# Reshaping a minibinder against a yeast cytochrome b5 domain protein

The target is a cytochrome b5 heme-binding domain-containing protein from Saccharomycetales. Its site combines helices and loops, with aromatic side chains bordered by charged ones. Every structure and binding effect described here comes from computation, not measurement.

Target sequence: MVDLTVIQNYYRSISSSPSHYISYLNVFLAIFSVYLMYRIVFPPTSPNGQVLNAQQQAKQNPQPVVYTKFTPTTLQPFNGIVEERVLMAVKGKVYDVSAGRSFYGPGGPYSNFAGRDASRGLAKGSFDEEMLTPIDGPMDTLQDLNADEIQALNDWEQHFAGKYLLCGELVEQL

Starting minibinder, 66 residues: SEEELYEALERFLDAAEKLKSGSGGDPREVKKYYREMMIAADSLDDNPELASSLAKYALREYRKVL

Predicted structure:
């Protein structure tokens, strides 16, 4: 049995206002809402981000971490030139930054990080080529970063995690 | 939204002012303000040309104080 008391609490604040035409329409809409809730019997949404996460989950459906391991070599083509998608690794996680193509795509201010491990460059605030670890060498361990550089990298990671799609992880070998 | 745009621009301009006024100061502070400018510019999803322009401006100002 569906408890309509919760729904009525939301409408109570409206009916206590002077706007009277909403009140009698609420009776008709309440009946219609019960009908619509019955129609929503199949599990359409969870409150934990169903509106946003449903679109993200559909986009992320092939995205278990195991399925999308990248090496520096396999990541490199995702630079917005060889491949249309722009991917970038930050703290060992690979993000799809194609939505930020104006930044990370061709001609953007961070375009040299496209398809690369950007961790050191973001931590140090530098775009120099020495910030990029050679693709044919070992991955950057970042063991030399000081506390301020670690904080900088963490700030960037939080920004990426809040804005861009996590696509996988960066590993030495598949 | 307009409010998110204004908030991002405010963060960018505040960091830019601090970067310019602190040009003889601590390099760690200069890097911090540059990072704040870039993150704020990257937050402008609905305005990609503006975001790119602000990022290029941030880089130019950062290079002046290095």
């Amino acid at each position: 049995m569906v408890d309509l008391t919760v729904i009525q609490n939301y409408y109570r604040s409206i009916s206590s206002s002077p706007s009277h035409y909403i009140s009698y329409l609420n009776v008709f809409l309440a009946i219609f809402s019960v009908y619509l809730m019955y129609r929503i019997v199949f599990p359409p949404t969870s409150p934990n981000g169903q509106v946003l996460n449903a679109q993200q989950q559909a986009k992320q459906n092939p995205q278990p971490v195991v399925y999308t391991k990248f090496t520096p070599t396999t990541l490199q083509p995702f630079n917005g030139i060889v491949e249309e998608r722009v991917l970038m690794a930050v703290k060992g996680k690979v993000y799809d930054v194609s939505a930020g193509r104006s930044f990370y795509g061709p001609g953007g201010p961070y375009s040299n990080f496209a398809g690369r491990d950007a961790s050191r460059g973001l931590a140090k605030g530098s775009f120099d080529e020495e910030m990029l670890t050679p693709i044919d060498g070992p991955m950057d361990t970042l063991q030399d970063l000081n506390a301020d550089e670690i904080q900088a990298l963490n700030d960037w990671e939080q920004h990426f995690a809040g804005k861009y799609l996590l696509c996988g992880e960066l590993v030495e070998q598949l | 939204s307009e409010e998110e745009l204004y908030e991002a621009l405010e963060r960018f301009l505040d960091a830019a002012e601090k970067l310019k006024s602190g040009s003889g100061g601590d390099p760690r502070e200069v890097k911090k303000y540059y990072r704040e400018m870039m993150i704020a510019a990257d937050s402008l999803d609905d305005n990609p040309e503006l975001a790119s322009s602000l990022a290029k401006y941030a880089l130019r100002e950062y290079r002046k104080v290095l």

On binder helix 2, Met38 and Ile39 rest against target Trp156, while Arg28 and Arg35 pair with target Asp148 and Asp155. Binder Asp42 hydrogen-bonds to target Tyr104, His159 and Tyr164 and forms a salt bridge with target Lys163. Binder helix 3 covers target Phe103, Pro109 and Phe127.

## The middle of helix 2 and its surroundings

Step 1 combines I39V, D45K and L59A, and is predicted to destabilize the complex. No reliable pose emerges, so only the old contacts offer clues. Valine and alanine shorten side chains that met target Trp156, His159 and Phe127, while lysine puts a like charge where binder Asp45 paired with target Lys163.

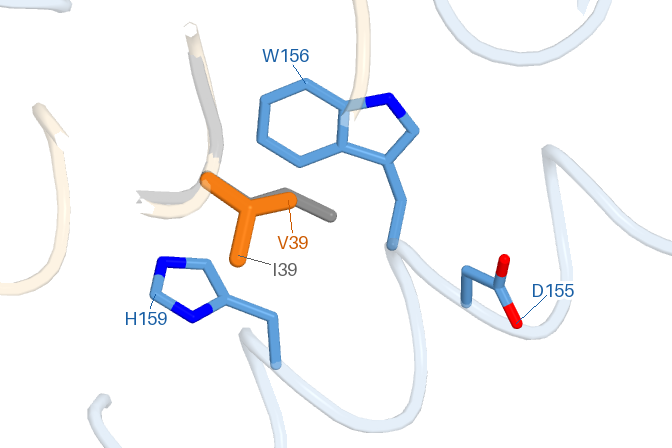
I39V laid onto the earlier pose, with the old side chain gray, the new one orange, and target Asp155, Trp156 and His159 blue. Here and below, any dashes link polar atoms that lie close in one sampled model; only those that persist from model to model count as bonds in the text.

Step 2, with K31R, I39P and K56D, is predicted to destabilize the complex greatly. The binder's placement becomes uncertain. Both lysines only grazed the target, so suspicion falls on the proline, which lacks a backbone NH and could distort helix 2 where it meets target Trp156.

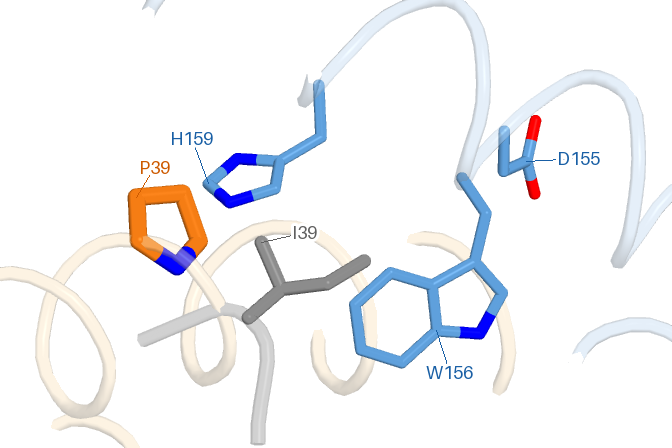
I39P beside target Asp155, Trp156 and His159.

In step 3, I39L, D42L and S52Q bring a large predicted destabilization. The new contacts cannot be read with confidence, but leucine can make none of the side-chain hydrogen bonds or the salt bridge of binder Asp42. That loss is a likely cause, though it is not isolated.

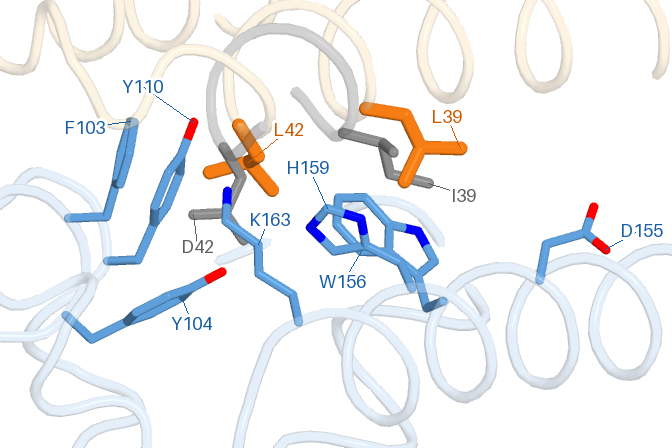
D42L and I39L among target Phe103, Tyr104, Trp156, His159 and Lys163.

Step 4 tries I39W, S52M and Y62H, which are predicted to destabilize the complex sharply, leaving no dependable pose. Tryptophan may crowd target Trp156 and His159, and histidine may fall short of the target Gly125 backbone that binder Tyr62 reached. The starting sequence remains the best design so far.

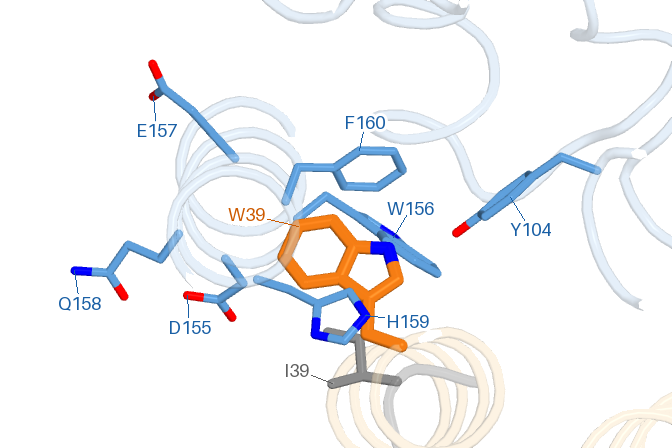
I39W laid onto the earlier pose, near target Tyr104, Trp156 and His159.

## Helix 3 and the loop before it

Step 5 makes the single swap K56F, which is predicted to stabilize the complex. The lysine only brushed target Gly107, whereas the phenylalanine lies against target Gly108 and Pro109 in a shifted pose. A flat ring plausibly suits this glycine and proline surface better than a flexible, charged chain. K56F is carried forward.

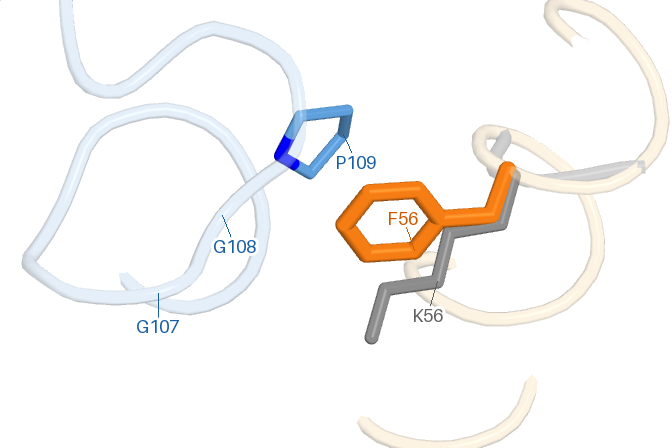
K56F by target Gly107, Gly108 and Pro109, with the old binder laid onto the new pose.

With E17Q, S43T and A55L, step 6 is predicted to destabilize the complex severely. It yields no trustworthy arrangement. Binder Glu17 had no steady partner and Ser43 made only light contact, but Ala55 sat against target Phe103 and Pro109, where leucine may be too bulky.

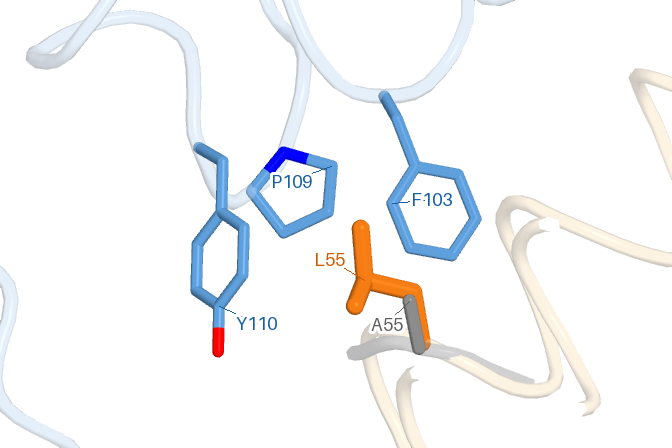
A55L laid onto the earlier pose, facing target Phe103, Pro109 and Tyr110.

Step 7 introduces A55R, F56S and R63I, and strong destabilization is predicted. With the pose unresolved, several causes are possible. Arginine brings bulk and charge toward target Phe103, serine removes the ring from target Pro109, and isoleucine replaces the long chain that leaned on target Phe127.

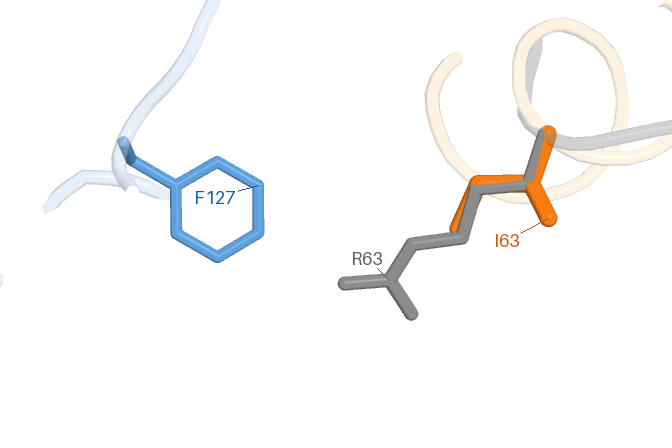
R63I laid onto the earlier pose, next to target Phe127.

F12T, K20F and D45N, in step 8, are predicted to destabilize the complex heavily. No clear binding mode remains. Asparagine gives up the charge that paired with target Lys163. Neither helix 1 position had steady target contact, though losing binder Phe12 might weaken the binder's own fold.

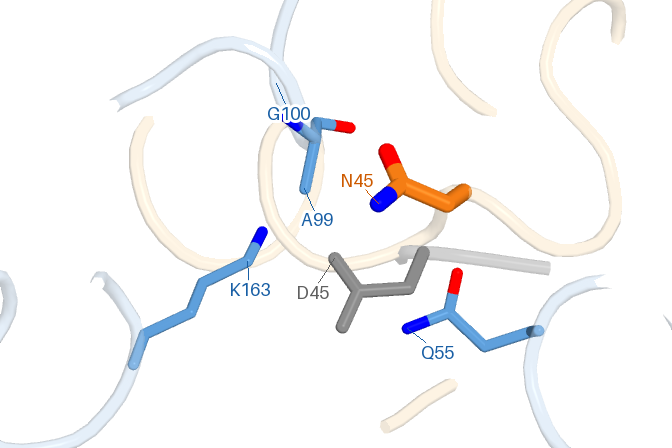
D45N laid onto the earlier pose, with target Gln55, Ala99, Gly100 and Lys163.

Step 9 tests L59Y alone, and the swap is predicted to destabilize the complex. Tyrosine meets target Phe127 as leucine did, but the pose moves. Binder Lys31 loses its hydrogen bond to the target Lys124 backbone, while binder Tyr6 and Lys20 reach target Ser15 and Leu4. In this setting, the larger ring may fit only by displacing the binder.

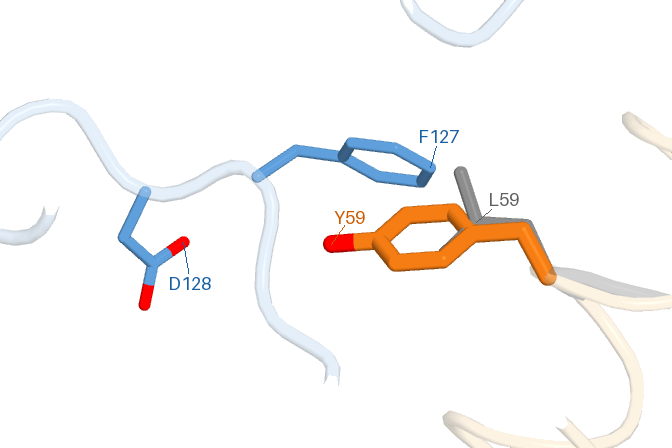
L59Y near target Phe127 and Asp128, with the old binder laid onto the new pose.

## Helix 1, the loops and the face of helix 3

Step 10 brings Y6L, S52E and A55G, together predicted to stabilize the complex. Binder Leu6 settles against target Tyr11, Ile14 and Ser15, where tyrosine had no steady contact. Binder Leu9 and Glu10 also engage target Tyr11, and binder Tyr57 meets target Ile7. Binder Glu52 contacts target Ser102 more fully than serine did, while glycine eases away from target Phe103 and Pro109. The credit cannot be divided, and all three swaps are kept.

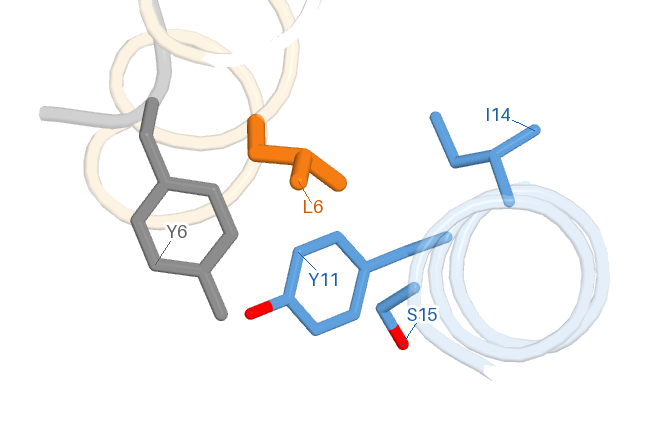
Y6L with target Tyr11, Ile14 and Ser15.

In step 11, S23G, L44A and L59Y are predicted to stabilize the complex greatly. Binder position 23 still has no steady partner, and Ala44 drops leucine's faint contact with target Lys163. Binder Tyr59 keeps leucine's partners, target Pro109 and Phe127. As the pose shifts, binder Phe56 gains target Phe103, binder Tyr62 closes onto target Gly125 and Phe127, and binder Leu6 loses its recent contacts.

L59Y was unfavorable alone in step 9, so either the swaps made since then accommodate the ring or the loop swaps outweigh its cost. This variant becomes the best design so far.

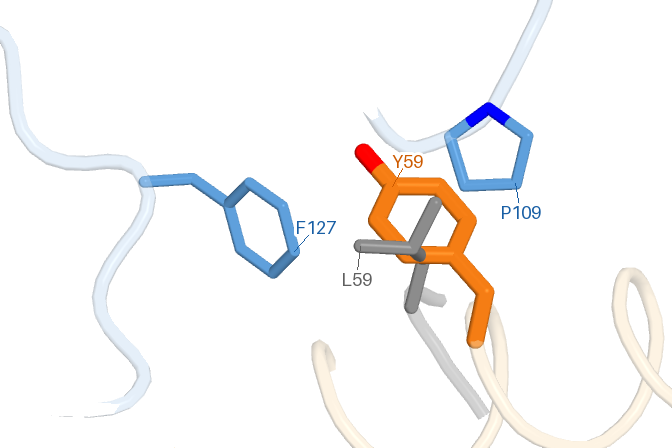
L59Y by target Pro109 and Phe127, with the old binder laid onto the new pose.

Step 12 applies S43T, N47Y and Y59M, with a large destabilization predicted. Threonine loses the hydrogen bond from binder Ser43 to target His159, and binder position 47 remains unengaged. Methionine still meets target Pro109 and Phe127, but the pose changes, separating binder Phe56 from target Phe103 and binder Tyr62 from target Phe127. Helix 1 regains target Tyr11 and Ile14, which apparently does not compensate.

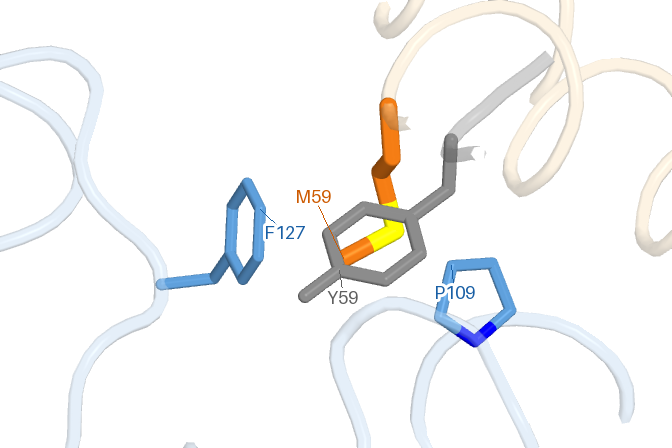
Y59M beside target Pro109 and Phe127.

## Aromatic contacts across helices 2 and 3

E17F, Y34T and L54A make up step 13 and are predicted to destabilize the complex strongly. The binder cannot be placed reliably. Threonine is probably too short to keep the hydrogen bond from binder Tyr34 to target Tyr110. The other two positions had no steady target contact to explain an effect.

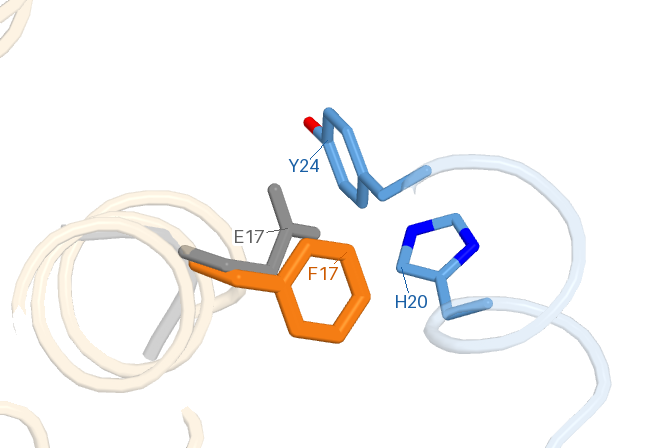
E17F laid onto the earlier pose, with target His20 and Tyr24.

For step 14, the swaps are E17F, F56I and Y62V, and the prediction is a far less stable complex with no settled pose. Binder Phe56 covered target Ser102, Phe103 and Pro109, and binder Tyr62 held target Gly125 and Phe127. Smaller, beta-branched replacements likely cover less surface, and valine has no hydroxyl for hydrogen bonding.

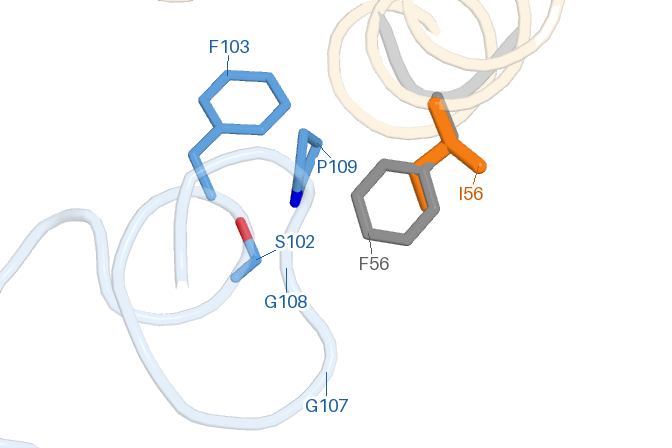
F56I laid onto the earlier pose, near target Ser102, Phe103 and Pro109.

Step 15 joins K31Y, S43Y and Y59L, which are predicted to destabilize the complex severely. The new geometry is uncertain. Bulky tyrosines may disrupt the hydrogen bonds to target Lys124 and His159, while leucine removes the ring beside target Pro109 and Phe127.

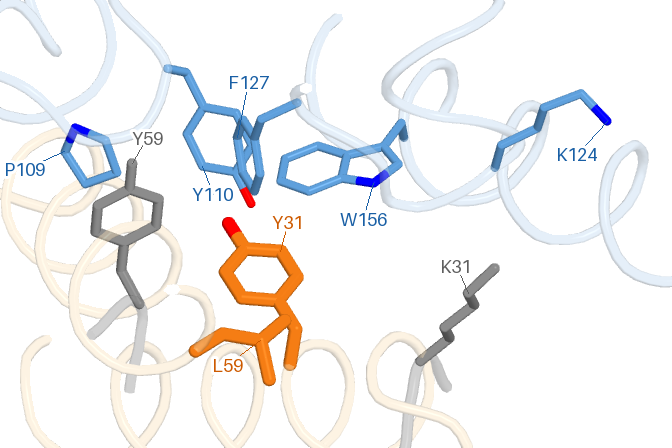
K31Y and Y59L laid onto the earlier pose, among target Pro109, Tyr110, Lys124, Phe127 and Trp156.

In step 16, D14N, L50I and G55P are predicted to destabilize the complex sharply, and no convincing pose is found. Binder Asp14 and Leu50 lacked steady target partners, and Gly55 only skimmed target Phe103. Lost contacts therefore explain little, but proline may kink helix 3.

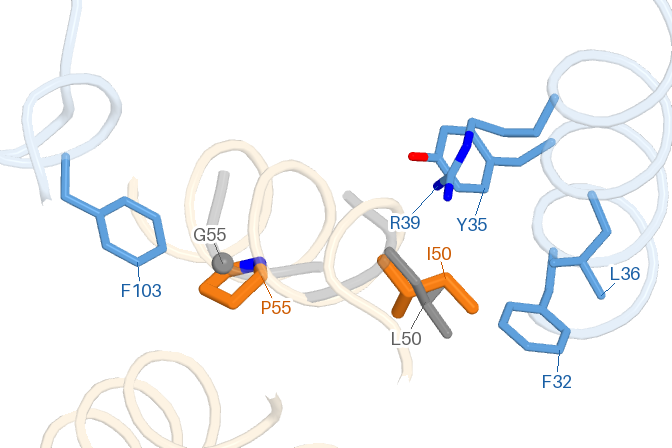
L50I and G55P laid onto the earlier pose, with target Phe32, Tyr35, Leu36, Arg39 and Phe103.

## The whole interface

The best design overall comes from step 11 and carries Y6L, S23G, L44A, S52E, A55G, K56F and L59Y. Its complex is predicted to be far more stable than the starting one, and its interface is modelled with confidence.

Final sequence: SEEELLEALERFLDAAEKLKSGGGGDPREVKKYYREMMIAADSADDNPELAESLGFYAYREYRKVL

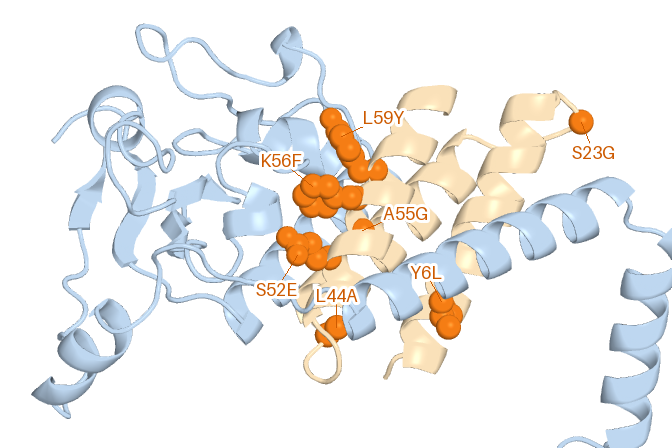
The final complex, with the target pale blue, the binder pale orange, and side chains that differ from the start as orange spheres.

On binder helix 2, the predictions favor keeping the original chemistry. Asp42 supplies a carboxylate to target Tyr104, His159, Lys163 and Tyr164. Hydrophobic Met38 and Ile39 cover target Trp156, and arginines at 28 and 35 meet the target's aspartates. Binder Lys31, Tyr34 and Ser43 add hydrogen bonds.

On binder helix 3, they favor aromatic rings at 56, 59 and 62 over target Phe103, Pro109 and Phe127, with a very small residue at 55 and Glu52 hydrogen-bonding to target Ser102. Only Phe56 shows a predicted benefit in isolation, and Tyr59 is favored only alongside other swaps.

The predictions disfavor variants that put proline in these helices, add bulk at binder position 55, replace Ile39, remove the charge of Asp42, or shrink the aromatic side chains. These warnings come from combined swaps, so the share of each remains an inference.